Student: The target is acyl carrier protein: MNHEDARKAAQAAIRQVAPEVEPEDLEGSARLRQDLELDSLDFLRLVETIARSTGVEIPERDYPAVATVRGLITYLADHG

The starting nanobody, numbered sequentially along its chain, is: QVQLVESGGGMVQPGGSLRLSCAASGFTLSSYTMHWVRRAPGKGPEWVSTISRRGGSIYYADSVKGRFTISRDNAKNTLYLQMNSLKPEDTALYYCAKEGDNEYFTGYGDFYWGQGTQVTVSS

Structure prediction before any mutation:
């Protein structure tokens, strides 16, 4: 999918898992664990939400690539 | 350094109850998300329950929902798992796990683990 659609999908999935996250906190450099304070269960729910909404599955071996909002957007753009 | 010591395991009959404890040292338990994970004979790890830091959110695997209760006592720096209505399928080595702090998520790979406590449910 294109980058704009990937961005929308990533940000929507993050807000669904962590509705308290403010839009300004979703800048590309934001780290999912350290800055958005997601834990491993939140992250699993994020991966499942993305699979449901976009059909893109993120296998465990690719988790290093999706540590930030930008990383997640790039991953969806490349695989969607 | 980070240490987690599980206790309270044992042998029980189906329908029985056990309460597992996890004494934490080297970190403040309330500052981290904590998990219970179990390993049945010949199987890989299976997530059981999570309590988010500060106790805000609690989650269970479908297989234990309604039967198990996770809790923590921050003053004692201790995590608990109350297990009721135990089934033979619950037989496993039960681990307490501290959420990792790696830059990226690695599933179970960046958790800090205890030695585990054995739970055996057998008639």
């Amino acid at each position: 999918m294109n980058h704009e659609d990937a961005r929308k999908a990533a940000q929507a999935a993050i807000r669904q898992v962590a509705p308290e996250v403010e839009p300004e906190d979703l800048e590309g450099s934001a780290r999912l664990r350290q800055d958005l304070e997601l834990d491993s269960l939140d992250f699993l729910r994020l991966v499942e939400t993305i699979a449901r909404s976009t059909g893109v599955e993120i296998p465990e071996r690719d988790y290093p690539a999706v540590a930030t909002v930008r990383g997640l957007i790039t991953y969806l753009a490349d695989h969607g | 350094q980070v240490q987690l010591v599980e206790s309270g395991g044992g042998m029980v009959q189906p329908g029985g109850s056990l309460r597992l404890s996890c004494a934490a040292s080297g970190f403040t338990l309330s500052s981290y998300t904590m998990h219970w994970v179990r390993r049945a004979p010949g199987k890989g790890p299976e997530w059981v329950s999570t309590i988010s830091r500060r106790g805000g959110s609690i989650y269970y695997a479908d297989s234990v929902k309604g039967r198990f209760t996770i809790s923590r006592d921050n003053a004692k720096n201790t995590l608990y798992l109350q297990m009721n209505s135990l089934k033979p399928e619950d037989t496993a080595l039960y681990y307490c796990a501290k959420e990792g702090d790696n830059e990226y998520f690695t599933g179970y790979g960046d958790f800090y683990w205890g030695q585990g406590t054995q739970v055996t449910v057998s008639s």

Tutor: Every structure and effect here comes from a computer prediction of the interface, not from measurement.

Student: The first round makes F105->D in the binder's CDR3, where the phenylalanine rests against target R33, L38, D39, S40 and F43. Is this mutation expected to enhance or reduce affinity?

Tutor: It is expected to reduce it greatly, and no reliable binding pose emerges. Aspartate probably forfeits the ring's broad packing while putting a negative charge near target D39. The starting sequence remains the working design.

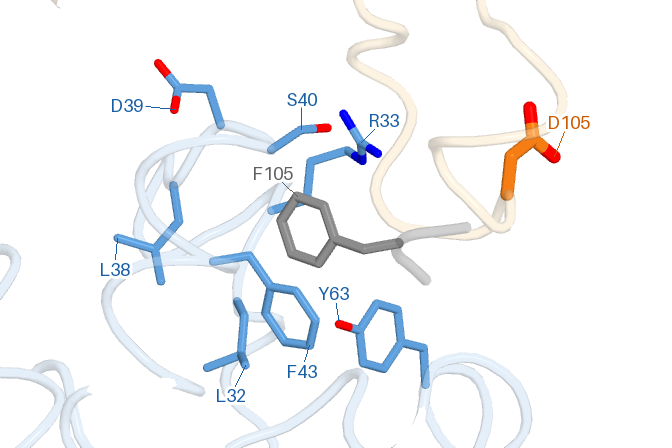
F105->D is laid onto the earlier pose, with the old side chain gray, the new one orange, and target residues including R33, L38, D39 and F43 blue. Only one of the repeated predictions is pictured each time, with dashes for its possible hydrogen bonds; only those that persist from model to model count as bonds in the text.

Student: Binder T33, in CDR1, touches target D39 and hydrogen-bonds to it. What does T33->Y do to affinity?

Tutor: It lowers predicted affinity, so we keep threonine. The variant's placement is uncertain, but tyrosine may be too long to put its hydroxyl where D39 can use it.

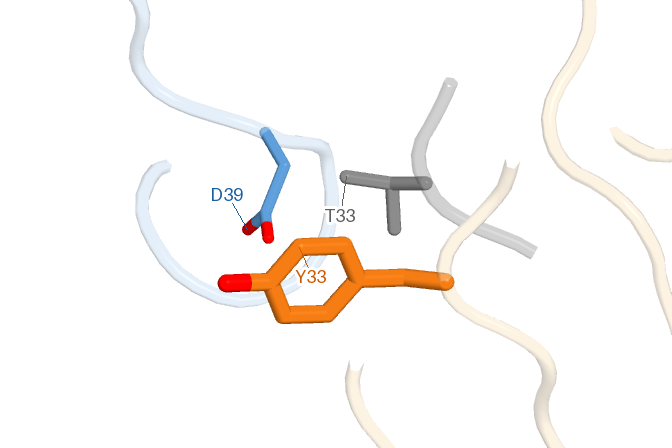
T33->Y is shown beside target D39.

Student: Binder R53, in CDR2, forms a salt bridge with target E37. If we make R53->Y, do we lose affinity?

Tutor: Yes, predicted affinity falls, and arginine stays. There is no dependable pose to inspect, though a neutral ring cannot replace a charge pair, which is the likely cost.

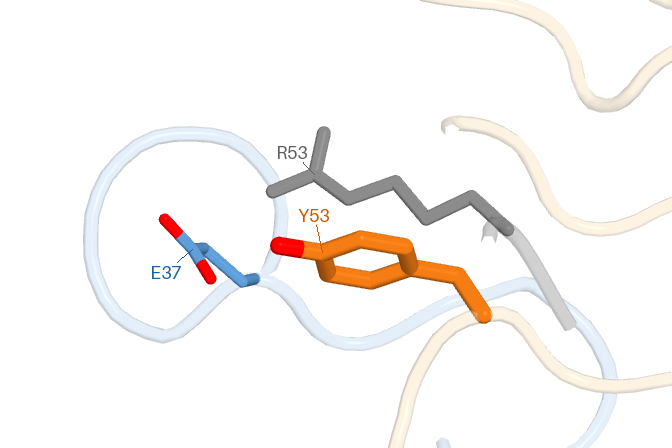
R53->Y is shown beside target E37.

Student: The next round combines T33->N with G100->D and T106->K in CDR3. Binder T33 bonds to target D39, the G100 backbone bonds to target R33, and T106 grazes target E60. Should the set enhance or reduce affinity?

Tutor: It is expected to reduce it, so none is kept. The complex is too uncertain to single out a cause. Asparagine might suit D39 poorly, or replacing glycine might strain the loop.

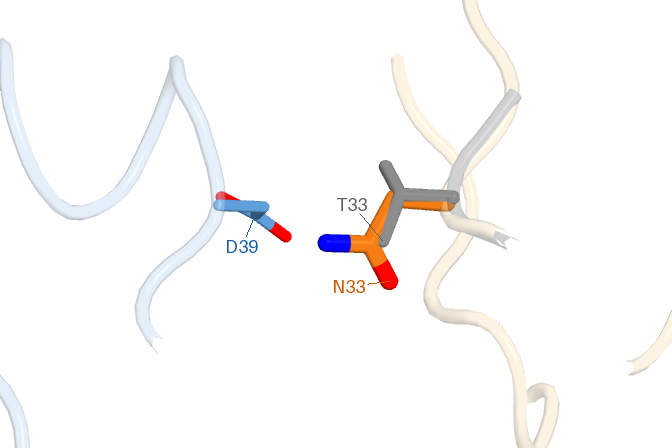
T33->N is laid onto the earlier pose near target D39.

Student: Binder T50, in CDR2, lies against target L41. In CDR3, Y104 meets target Y63 and P64, while T106 skims target E60. What do T50->M, Y104->I and T106->L do together?

Tutor: They lower predicted affinity and are dropped. No clear pose results. Isoleucine may cover Y63 and P64 less well than a flat ring does, or methionine may crowd L41, but this round cannot separate the effects.

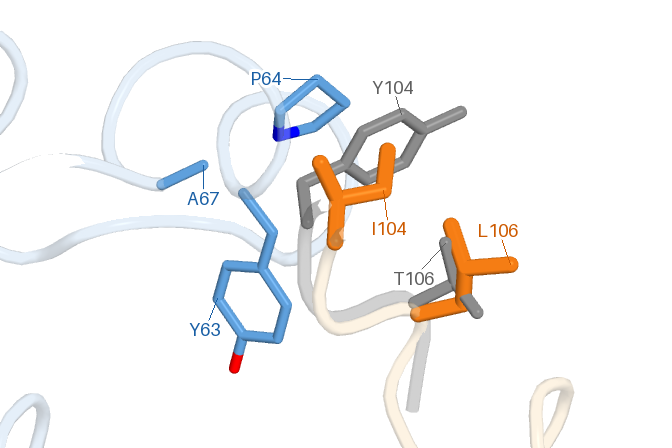
Y104->I and T106->L appear with target Y63, P64 and A67.

Student: Binder N102, in CDR3, hydrogen-bonds through its backbone to target R33. If we make N102->L, do we lose affinity?

Tutor: No, we are predicted to gain it, and L102 enters the working design. Its backbone now bonds to target Q34 as well as R33, and binder R53 and R54 settle against target E37. Since the leucine side chain has no evident partner, it may act by changing how the loop sits.

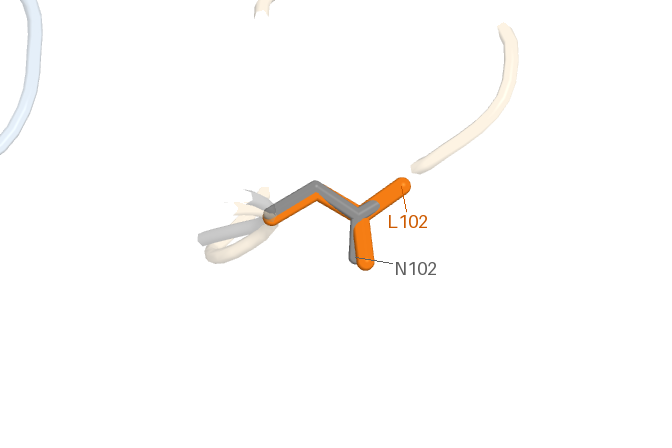
N102->L is shown with no target residue near enough to draw.

Student: Binder F105 now nestles among target L32, R33, L38, D39, S40 and F43. Is F105->W expected to enhance or reduce affinity?

Tutor: To reduce it sharply, so phenylalanine stays. The binder can no longer be placed with confidence. Aromatic character alone seems insufficient, and the larger indole probably does not fit.

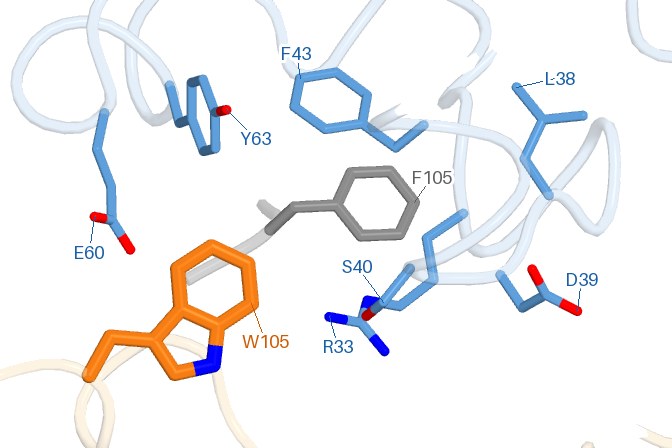
F105->W is laid onto the earlier pose among target residues including R33, L38, S40 and F43.

Student: Binder L102 has those backbone bonds to target R33 and Q34. What does L102->F do to affinity?

Tutor: It lowers predicted affinity a great deal, and we retain leucine. With no trustworthy pose, contacts cannot explain this. Perhaps a rigid ring disturbs a loop shape that leucine allows.

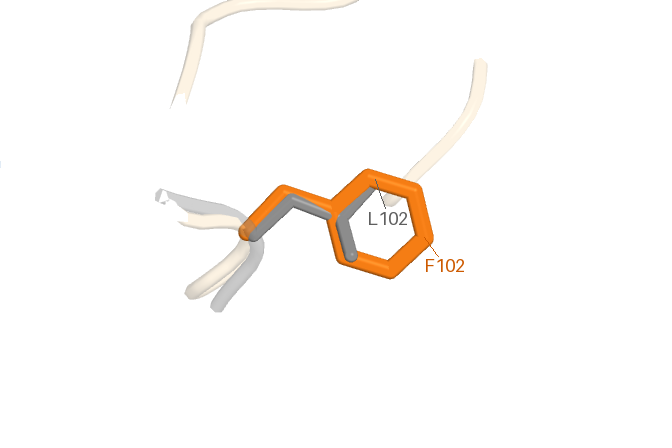
L102->F is shown without target residues, as none lies close enough.

Student: Binder T33 still touches and hydrogen-bonds to target D39. Does T33->S cost us affinity?

Tutor: No, predicted affinity rises, and S33 joins L102 in the working design. Serine keeps the same contacts with D39, while binder S52 loses its hydrogen bond to that residue. The contacts do not explain the gain, though shedding a methyl group may ease a tight fit.

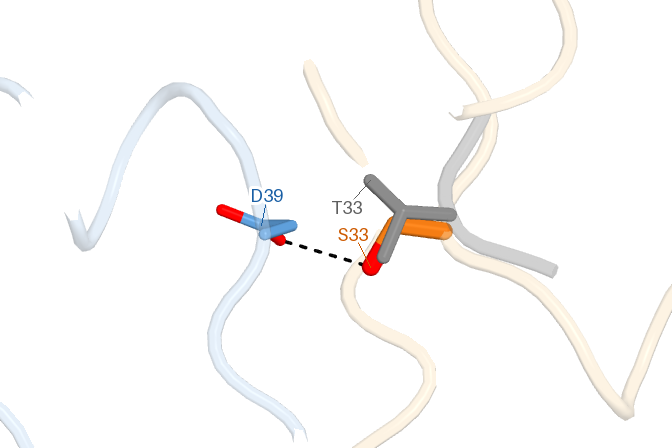
T33->S is shown next to target D39.

Student: Binder G109, in CDR3, has no consistent contact with the target. Should G109->K enhance or reduce affinity?

Tutor: It is expected to enhance it, so K109 is carried forward. The lysine only just reaches target E60. Opposite charges attract even without close packing, which could account for the benefit.

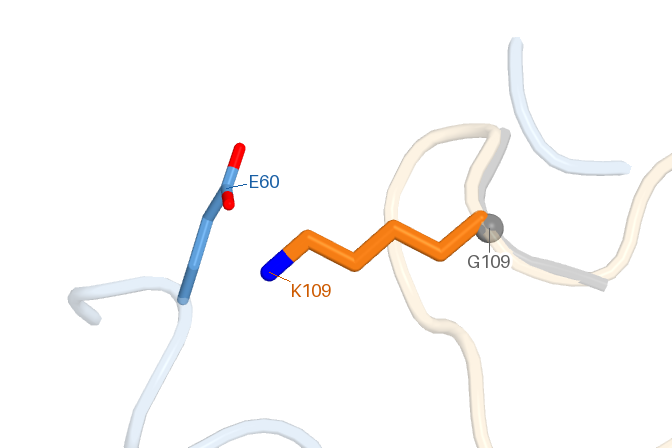
G109->K is shown with target E60.

Student: Binder Y59, in CDR2, leans on target L41. What does Y59->F do to affinity?

Tutor: Nothing meaningful; predicted affinity holds steady, and the working design keeps tyrosine. Phenylalanine meets L41 too, suggesting that the ring supplies the contact and the hydroxyl adds little.

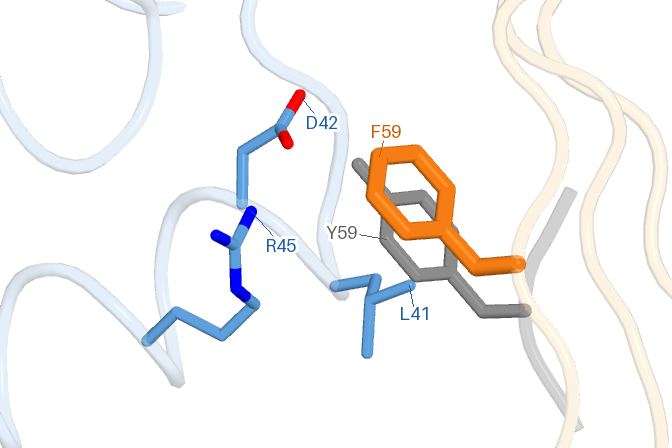
Y59->F appears with target L41, D42 and R45.

Student: Binder F105 remains against target L32, R33, L38, D39, S40 and F43. If we make F105->N, do we lose affinity?

Tutor: Yes, predicted affinity falls steeply, and the mutation is discarded. No convincing pose is found. Asparagine is neutral, so the earlier aspartate result probably reflects more than charge. Together with tryptophan, these suggest a need for a hydrophobic group of about phenylalanine's size.

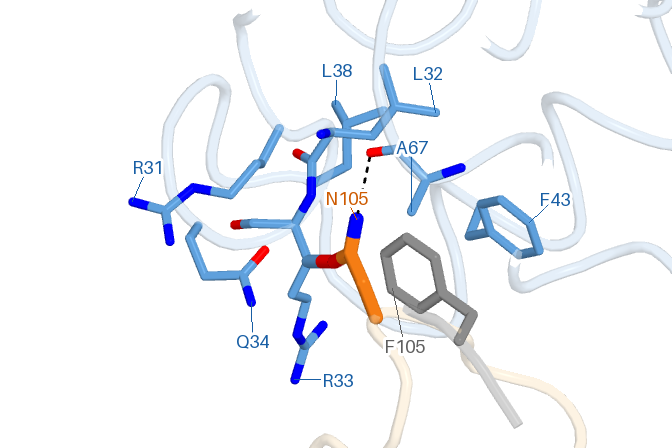
F105->N is shown among target residues including L32, R33, L38 and F43.

Student: Next come S33->T, L102->N and E103->D. Binder S33 bonds to target D39, and the L102 backbone to target R33 and Q34. E103, in CDR3, brushes target R31, R33, Q34 and A67. Is the combination expected to enhance or reduce affinity?

Tutor: To reduce it greatly, so the working design stands. Threonine keeps the D39 contacts and binder S52 regains its bond there. D103 bonds to target Q34, but N102 does not, and binder Y104 loses a backbone bond to target R33. Undoing two favorable mutations probably contributes, while the effect of D103 alone is unknown.

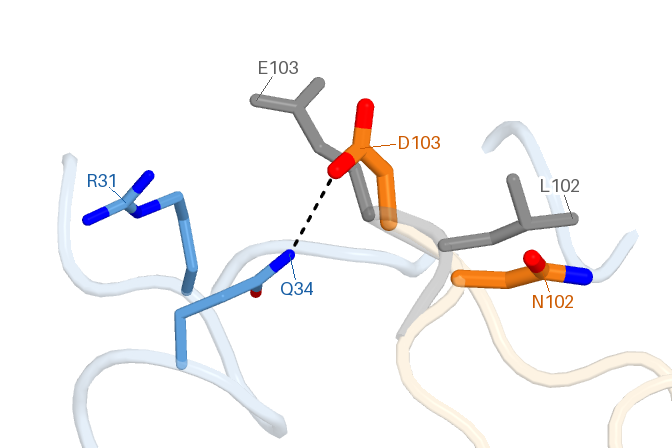
E103->D and L102->N appear with target R31 and Q34.

Student: Binder R53 now has packing as well as a salt bridge with target E37. What does R53->Y do in this setting?

Tutor: It lowers predicted affinity again, so arginine remains. Tyrosine still lies against E37, but the salt bridge is gone, as is the backbone bond from binder Y104 to target R33. Both rounds with this mutation suggest that the positive charge matters.

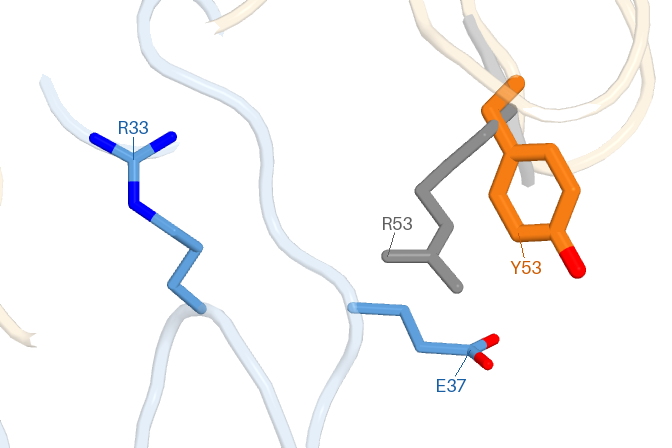
R53->Y is shown with target R33 and E37.

Student: Now take R53->H, E99->S and L102->Y. Binder R53 pairs with target E37, and the L102 backbone bonds to target R33 and Q34. E99, in CDR3, forms a salt bridge with target R33, sits against target D39 and S40, and hydrogen-bonds to the side chain and backbone of S40. Do we lose affinity?

Tutor: Yes, the predicted loss is large, and all three are left behind. The pose is unresolved, and each mutation is a plausible cause. Histidine is mostly neutral, serine lacks glutamate's charge and reach, and tyrosine puts a ring where phenylalanine fares badly.

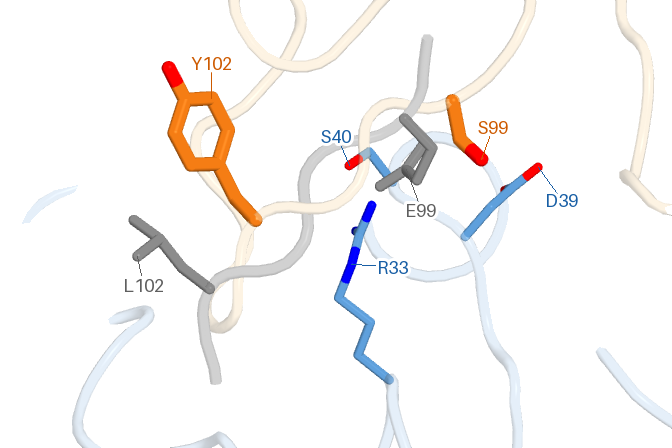
E99->S and L102->Y appear with target R33, D39 and S40.

Student: This round makes G55->R, Y59->F and G107->P. In the binder's CDR2, G55 has no stable target contact and Y59 rests on target L41. In CDR3, the G107 backbone bonds to target S40. Should these enhance or reduce affinity?

Tutor: They are expected to enhance it, and all three are kept. R55 lies against target E20, and F59 still meets L41. P107 trades the backbone bond for packing against target S40, L44 and Y63, while binder L102 loses its bond to target Q34.

Because Y59->F alone changes little, the gain may come from arginine approaching an acidic patch, from proline filling space and stiffening the loop, or from the combination. Neither glycine replacement is tested separately.

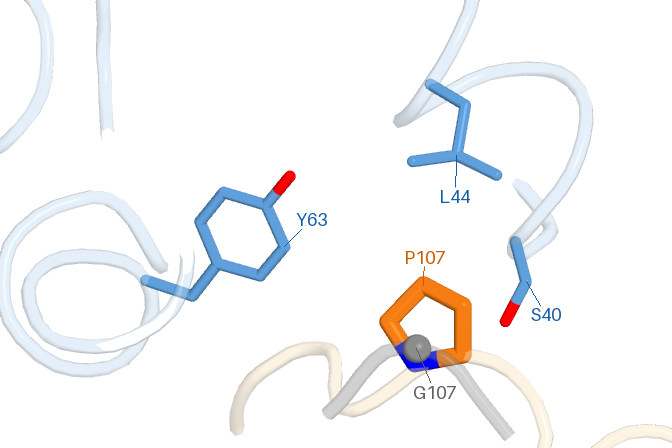
G107->P is shown with target S40, L44 and Y63.

Student: Which design comes out best overall?

Tutor: The one carrying T33->S, G55->R, Y59->F, N102->L, G107->P and G109->K. It is predicted to bind far better than the start, and its interface is modelled with confidence.

Its sequence is: QVQLVESGGGMVQPGGSLRLSCAASGFTLSSYSMHWVRRAPGKGPEWVSTISRRRGSIFYADSVKGRFTISRDNAKNTLYLQMNSLKPEDTALYYCAKEGDLEYFTPYKDFYWGQGTQVTVSS

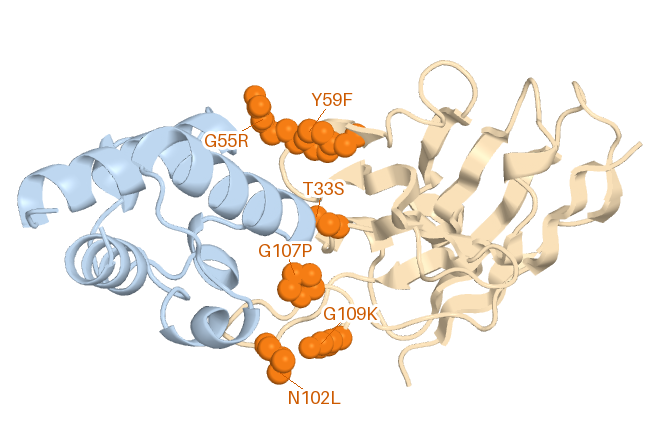
The whole final complex shows the target in pale blue and the binder in pale orange, with side chains that differ from the start as orange spheres.

Student: So what does this target want from a binder?

Tutor: The predictions favor phenylalanine at binder position 105, fitted against target L32, R33, L38, D39, S40 and F43. Around it, binder E99 and D110 form salt bridges with target R33, which also bonds to the CDR3 backbone, although neither acid is tested alone. Binder Y104 and P107 cover the area around target Y63. Binder W47, T50 and a ring at 59, either tyrosine or phenylalanine, meet target L41.

They also favor positive charges facing the target's acidic residues. Binder R53 pairs with E37, and in the final model K109 pairs with E60 and R54 with E20 and D42, while R55 touches E20. A small hydroxyl side chain, preferably serine, suits binder position 33 beside target D39, and leucine does best of those tried at 102.

The predictions argue against small polar residues or tryptophan at binder position 105, aromatic rings at 33 or 102, and giving up the positive charge at 53.